# Designing a minibinder against a Bacteroidota peptidoglycan domain-containing protein

An exposed strand poses a double chemical problem: its backbone needs precisely placed hydrogen-bond partners, while its side chains mix greasy and polar groups. Such a strand, with adjoining loops and a nearby helix, formed the site on this target, a predicted peptidoglycan domain-containing protein from Bacteroidota. All structures and binding effects described here were computed, and none was measured in a laboratory.

Target sequence, possibly one domain of the protein: MKRLLLFLIVFICNTSKAADFEKYFPHLLKAEGILFTIVQYDRGGATKFGVTFQTYRIACNKSIALVCDKNRDGKLTSVDLSMTTQKDIKPIYKFMYWKQAKAHEIKNQAVAEVITDILVNCGPGRGNIHLKAIQGLVGAKRDGVLGSETVKKINQANSKKLYTKIYNYRASYYKKIGVGSQRKFLRGWINRIVNLKKIHLHEKYV

Starting minibinder, 67 residues: MPTFQIIAPRNGVRVRLRAYDEPDGSMRIVLRRFYRGRLVDEEIIHSPRPLNLQALLRIHDAFRRRQ

A model of the two together, with the target as the first chain:
Amino acid sequence: MKRLLLFLIVFICNTSKAADFEKYFPHLLKAEGILFTIVQYDRGGATKFGVTFQTYRIACNKSIALVCDKNRDGKLTSVDLSMTTQKDIKPIYKFMYWKQAKAHEIKNQAVAEVITDILVNCGPGRGNIHLKAIQGLVGAKRDGVLGSETVKKINQANSKKLYTKIYNYRASYYKKIGVGSQRKFLRGWINRIVNLKKIHLHEKYV
Amino acid sequence: MPTFQIIAPRNGVRVRLRAYDEPDGSMRIVLRRFYRGRLVDEEIIHSPRPLNLQALLRIHDAFRRRQ
Repeated sequence: MKRLLLFLIVFICNTSKAADFEKYFPHLLKAEGILFTIVQYDRGGATKFGVTFQTYRIACNKSIALVCDKNRDGKLTSVDLSMTTQKDIKPIYKFMYWKQAKAHEIKNQAVAEVITDILVNCGPGRGNIHLKAIQGLVGAKRDGVLGSETVKKINQANSKKLYTKIYNYRASYYKKIGVGSQRKFLRGWINRIVNLKKIHLHEKYV
Repeated sequence: MPTFQIIAPRNGVRVRLRAYDEPDGSMRIVLRRFYRGRLVDEEIIHSPRPLNLQALLRIHDAFRRRQ
């Protein structure tokens, strides 16, 4: 009785999947909400699902959004943004933020999410300061461009330590800018990163 | 709960519209004027049908101009 021992080695522990945008999107919508807001006398002062009209226009010009002229008047205005659904907004966040953060190449879900969330909430910063800060945390060249070398170093880093460093950087940044006329926003900014961290801990991503 | 909000900030005066979709398909529109953060005027309009953004902007502007 010689059984050919099938070395079907279960490589469960060897399959490193990249982070999943579909897991991030509901976390993002929870933070951004569904309210359409327009501020009169402010150019591009309309927002829905956390997307400004300026961002919506860019997405439409790049053919990222599915249907842009929602009221079919031949013009792209804040009225069209007001008519969007979560389905309409999803590709905007995927292609303009998740992919721009290289999150689809980052292995740790929580790290991918917080890097993306910086771009969503803060943008890259003046002179790409936030991207350069992340590069510094992983020992990559601080050129402000999330290239393959930066992603490689992110994926080589200890995820729990890197997550904590990014969290502390972001908290310090908010405390620095949340002064004077901006002080009223500080609590909301801090709550955003606290709530996202609670989700990542609950889901055991870190 | 609101689905639309229109804000006009100006030198300590803030005029805000909030529109609420009701379960029966009607719309409740709450207009408020604030002076230095204090509520000084309020108007509530009940529409039997949903209003679009353009109509809500006209309602907001009319309320703003009355003060």

The binder's first strand paired with target residues Phe36 to Gln40, and its helix reached the target's Phe36, Tyr41 and Val79. All mutations were made in the binder, and each mutant was compared with its parent, the best design up to that point.

## 1. A8F

Ala8, in the binder's first strand, rested against target Gln40 and was replaced with phenylalanine. The modelled interface improved, and this mutant became the parent.

Phe8 lay against target Tyr41, and binder Ile7 gained contact with target Val39, although binder Arg64 lost its hydrogen bond to that tyrosine. The ring probably covered aromatic surface that a methyl group could not reach.

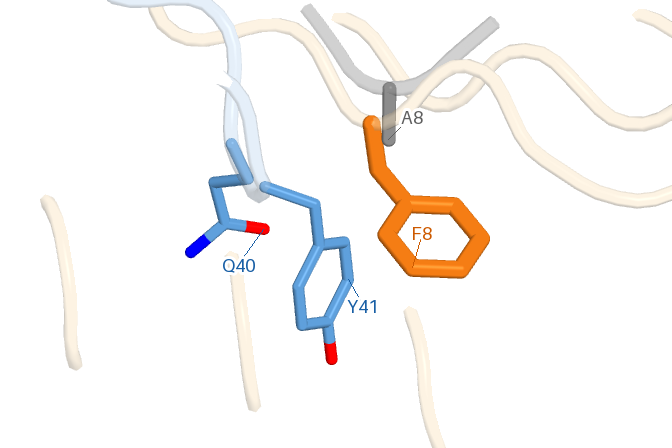
A8F beside target Gln40 and Tyr41, with the old side chain in gray, the new one in orange and target residues in blue. Dashes in these pictures mark polar contacts in a single prediction; the text follows the consensus of the predictions, so the two can differ.

## 2. P2L and P9M

Both prolines of the first strand were replaced, Pro2 having touched target Leu35 and Pro9 target Val39. The pair improved the modelled interface and was carried forward.

Leu2 still met target Leu35, while Met9 made a backbone hydrogen bond to target Gln40. Binder Met1, Phe8 and Leu57 gained contacts with target Ile34, Gln40 and Tyr41, respectively, and binder Gln5 lost its hydrogen bond to target Thr37. Proline lacks an amide hydrogen and restricts the backbone, so removing it may have eased strand pairing, though neither mutation was tested alone.

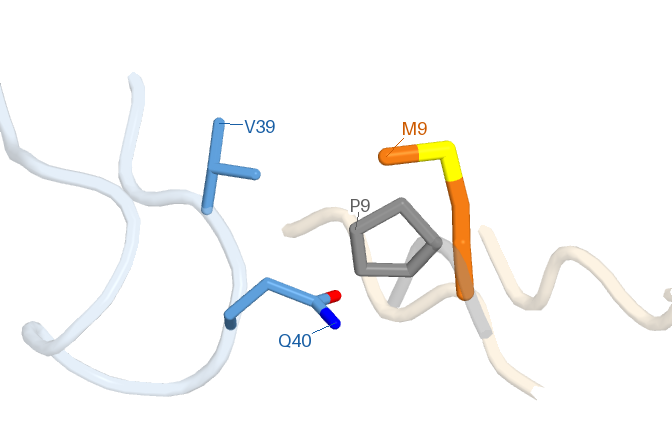
P9M with target Val39 and Gln40.

## 3. T3R and F4L

Both mutations fell opposite target Phe36, where binder Thr3 paired through its backbone and Phe4 packed its ring. The modelled interface deteriorated sharply, and the parent was retained.

Arg3 lost the backbone pairing and only grazed the target, while Leu4 still touched target Phe36. Contacts from binder Met1 to target Ile34 and from binder Ile6 to target Ile38 also disappeared. Losing a strand-favoring threonine, an aromatic ring or both may have loosened this end of the strand.

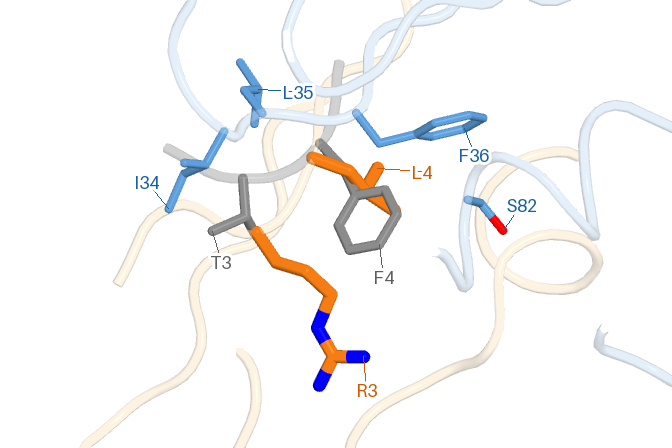
F4L and T3R near target Ile34, Leu35, Phe36 and Ser82.

## 4. I6M

Ile6, midway along the first strand, packed against target Ile38 and was changed to methionine. This caused a large deterioration in the modelled interface, and the mutant was dropped.

The binder could no longer be placed on the target with confidence. Since both residues are hydrophobic, shape was the likely issue: isoleucine branches close to the backbone and favors strands, whereas methionine is long and flexible.

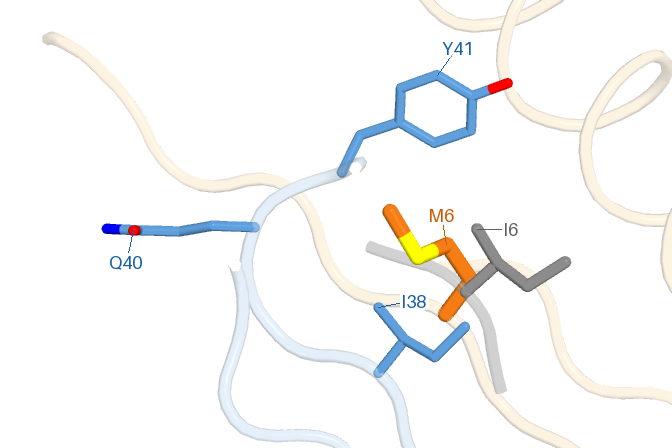
I6M with target Ile38, Gln40 and Tyr41.

## 5. E22Q and Y35R

Glu22 and Tyr35, in the binder's second and third strands, had no consistent contact with the target. With glutamine and arginine in their places, the modelled interface was essentially unchanged, so the parent stayed.

Neither new residue engaged the target, although binder Ile6 picked up target Tyr41. The added positive charge was probably too remote to matter.

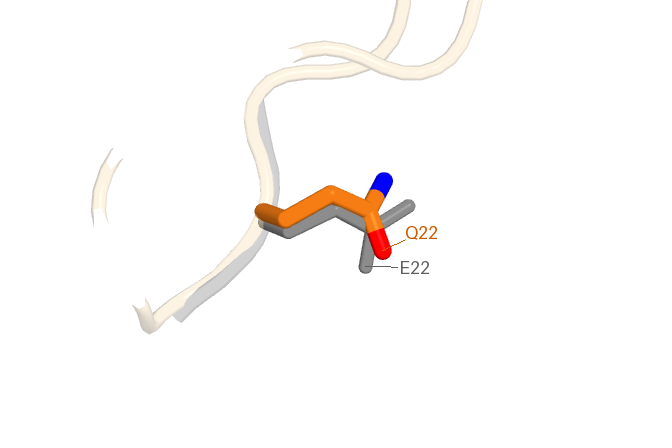
E22Q, with no target residue near enough to be drawn.

## 6. F4L and F8V

Two first-strand rings gave way to aliphatic side chains: Phe4, which touched target Phe36, and Phe8, which touched target Gln40 and Tyr41. The modelled interface deteriorated greatly, and neither mutation was kept.

Leu4 still reached target Phe36, but Val8 retained only target Tyr41. That tyrosine gained a hydrogen bond from binder Asp61 while losing those it made in the parent with binder His60 and Arg64. The smaller side chains probably filled the interface less well. F4L had now appeared in two poor mutants, but never by itself.

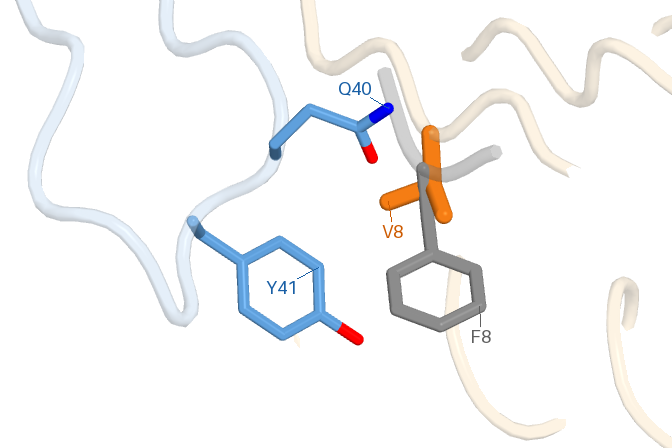
F8V with target Gln40 and Tyr41.

## 7. L2I

Leu2, near the start of the first strand and against target Leu35, was exchanged for its isomer. The modelled interface deteriorated, so leucine remained.

Ile2 touched the same target residue, and binder Gln5 regained its hydrogen bond to target Thr37. These contacts did not explain the decline, although branching nearer the backbone may have fitted less comfortably here.

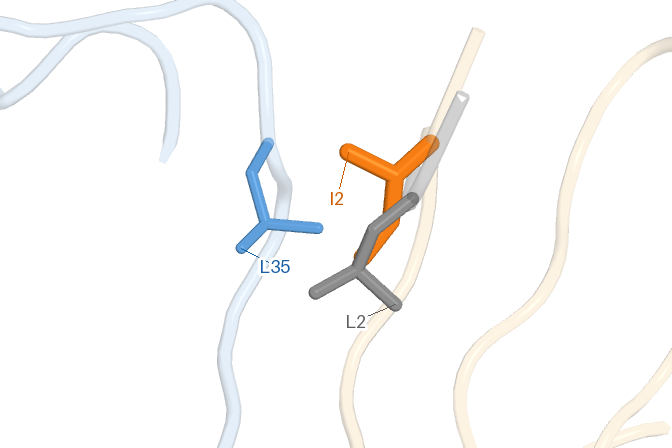
L2I with target Leu35.

## 8. M1L and Q54E

The binder's N-terminal Met1 lay against target Ile34, while Gln54 in its helix had no regular partner. Mutating both improved the modelled interface and gave a new parent.

Leu1 kept the contact with target Ile34. Glu54 formed a salt bridge with target Arg43 and packed against target Val79. The complementary charge was a plausible source of the gain, but its share could not be separated from that of M1L.

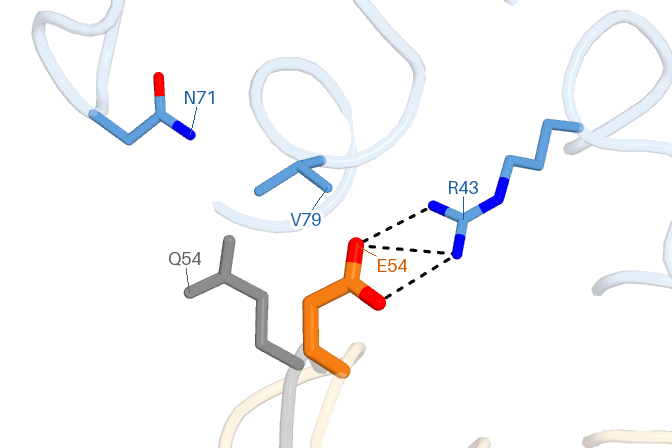
Q54E with target Arg43, Asn71 and Val79.

## 9. R10E and V40T

Neither Arg10, at the end of the binder's first strand, nor Val40, in its fourth, touched the target consistently. The modelled interface improved when they became glutamate and threonine, and both mutations were carried forward.

The new residues also stayed clear of the target, and binder Gln5 lost contact with target Leu35. The contacts offered no explanation, leaving an effect on overall charge or on the binder's fold as conjecture.

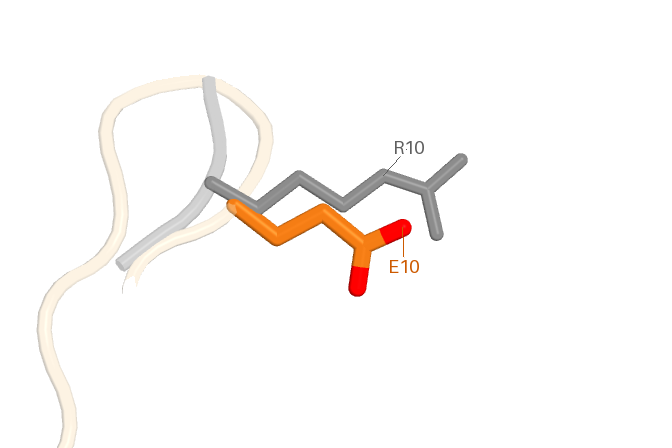
R10E, shown with the old binder superimposed on the new pose and no target residue close enough to draw.

## 10. F8Y

Binder Phe8, lying against target Gln40 and Tyr41, received a hydroxyl group. This made no appreciable difference to the modelled interface, and the parent kept phenylalanine.

Tyr8 held both contacts, while binder Gln5 shifted from target Thr37 to Leu35. The ring apparently did the useful work, with the hydroxyl tolerated but adding no hydrogen bond to the target.

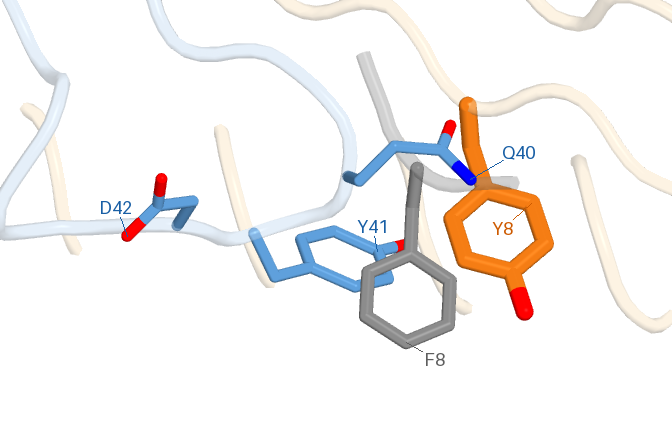
F8Y with target Gln40, Tyr41 and Asp42.

## 11. I7L

Binder Ile7 paired with the backbone of target Ile38 and Gln40 and packed against target Val39. With leucine there, the modelled interface held roughly level, and the mutation was not adopted.

Leu7 preserved all these interactions, although binder Glu54 slipped away from target Val79. Either isomer seemed to supply enough hydrophobic surface at this position.

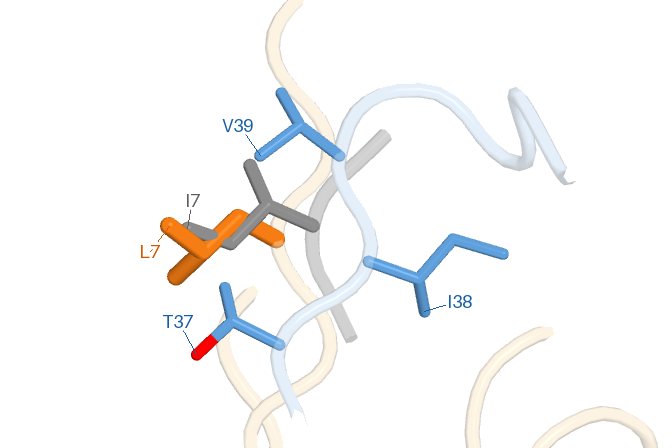
I7L with target Thr37, Ile38 and Val39.

## 12. L1S and L53N

Two binder leucines became polar: Leu1, which touched target Ile34, and the helix residue Leu53, which sat among target Phe36, Val79 and Ser82. A severe deterioration of the modelled interface followed, and the parent was kept.

No reliable binding arrangement emerged. Asparagine is close to leucine in size, but its amide is costly to bury against nonpolar groups. That was a plausible cause, though Ser1 may have contributed.

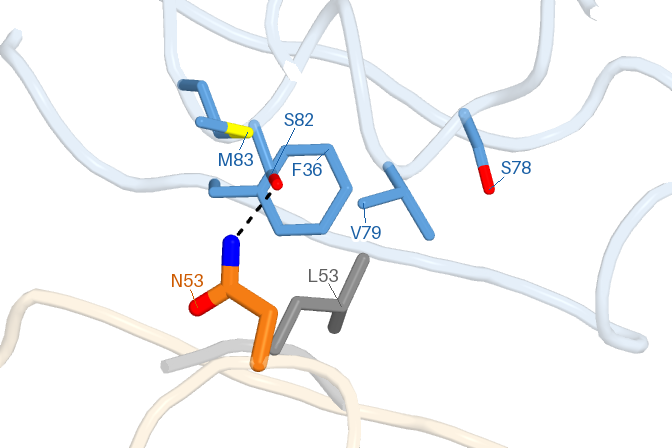
L53N with target Phe36, Ser78, Val79, Ser82 and Met83.

## 13. M9I and L53G

Binder Met9 packed against target Gln40 and hydrogen-bonded to it through the backbone, while Leu53 bridged the target's strand and helix. The modelled interface deteriorated markedly with isoleucine and glycine, and both were discarded.

Ile9 kept the hydrogen bond but lost the packing. Gly53 merely brushed target Ser82, leaving target Phe36 and Val79 behind. Glycine probably opened a gap and may have weakened the binder's helix, although M9I could have added to the loss.

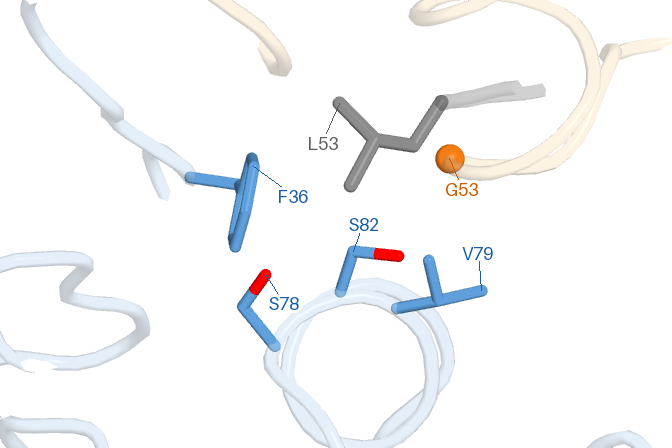
L53G with target Phe36, Ser78, Val79 and Ser82.

## 14. F8A and L53M

Binder Phe8, against target Gln40 and Tyr41, reverted to alanine, and Leu53, against target Phe36, Val79 and Ser82, became methionine. The modelled interface deteriorated substantially, leaving the parent in place.

Ala8 touched only target Tyr41, and Met53 traded target Ser82 for Ser78. Losing the ring probably hurt, given the earlier gain from A8F, so methionine's own effect remained unclear.

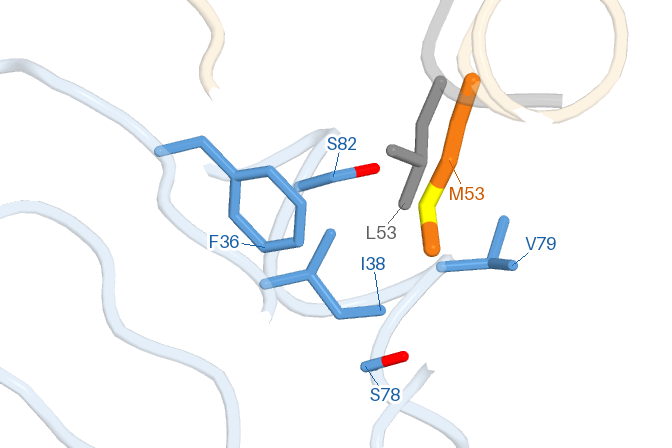
L53M with target Phe36, Ile38, Ser78, Val79 and Ser82.

## 15. L53G and R64M

Both mutations lay in the binder's helix, where Leu53 packed between target Phe36 and Val79 and Arg64 hydrogen-bonded to target Tyr41. Together they made the modelled interface deteriorate steeply, and they were set aside.

The binder's position became too uncertain to assign contacts. Glycine has no side chain to pack, and methionine cannot replace arginine's hydrogen-bond donors, so the helix may have lost its hold at both points.

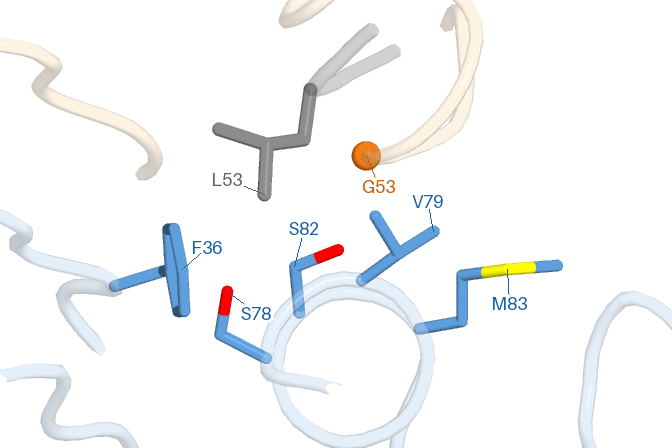
L53G with target Phe36, Ser78, Val79, Ser82 and Met83.

## 16. I7E and L53M

Binder Ile7, which covered target Val39, became glutamate, while Leu53, at target Phe36, Val79 and Ser82, again became methionine. The deterioration in the modelled interface was large, and the parent stood.

Glu7 maintained the backbone pairing but lost target Val39. Met53 kept leucine's partners and added target Ile38 and Ser78, yet this wider reach did not rescue the mutant. A charge beside the valine, methionine's flexibility or both may have been responsible.

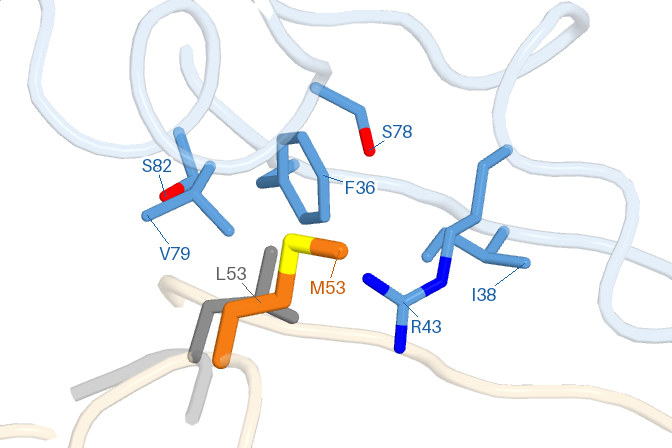
L53M with target Phe36, Ile38, Arg43, Ser78, Val79 and Ser82.

## 17. I7T and H60R

Binder Ile7 packed on target Val39, and His60 in the helix both packed against and hydrogen-bonded to target Tyr41. With threonine and arginine, the modelled interface deteriorated heavily, and neither was retained.

Thr7 stayed paired through its backbone but lost target Val39, while Arg60 only skimmed target Gln40 and Tyr41. Threonine probably offered too little nonpolar surface, and arginine may have been unable to reproduce histidine's compact fit. Their separate costs were unresolved.

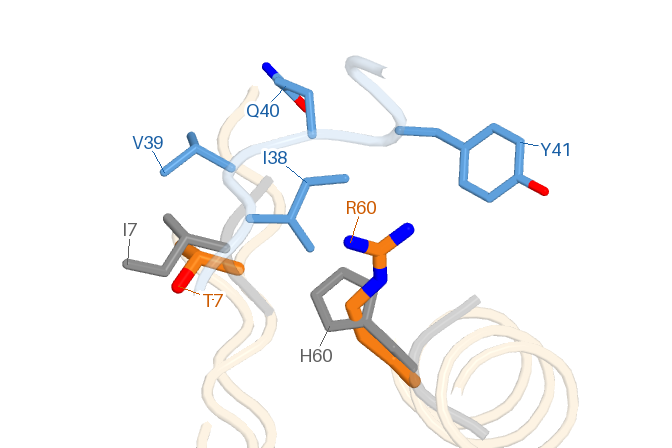
I7T and H60R with target Ile38, Val39, Gln40 and Tyr41.

## What this target wants from a binder

The best design was mutant 9, which carried M1L, P2L, A8F, P9M, R10E, V40T and Q54E. Its modelled interface was confidently placed and greatly improved over the start.

Final sequence: LLTFQIIFMENGVRVRLRAYDEPDGSMRIVLRRFYRGRLTDEEIIHSPRPLNLEALLRIHDAFRRRQ

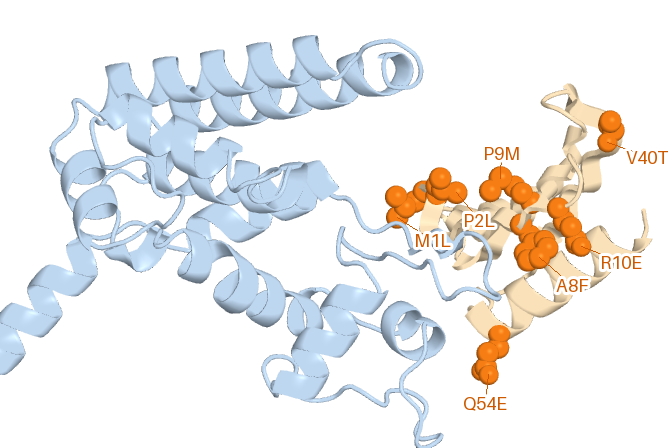
The final complex, with the target in pale blue, the binder in pale orange and side chains that differ from the start as orange spheres.

The predictions favored a binder strand pairing through positions 3, 5 and 7 with target Phe36, Ile38 and Gln40, extended by a backbone hydrogen bond from position 9. Single mutations supported leucine over isoleucine at 2, isoleucine over methionine at 6, either leucine or isoleucine at 7, and an aromatic ring at 8 against target Tyr41.

Evidence for the helix came only from paired mutations. It favored Leu53 between target Phe36 and Val79, with His60 and Arg64 hydrogen-bonding to target Tyr41. Glu54 belonged to an improved mutant, but its salt bridge to target Arg43 was not a steady feature of the final model.

The predictions argued against methionine at 6 and alanine at 8. More tentatively, they disfavored prolines at 2 and 9, replacing Thr3, Phe4 or Leu53, and polar side chains at 7. Backbone pairing survived in several poor mutants, so it appeared to need closely fitted hydrophobic side chains around it.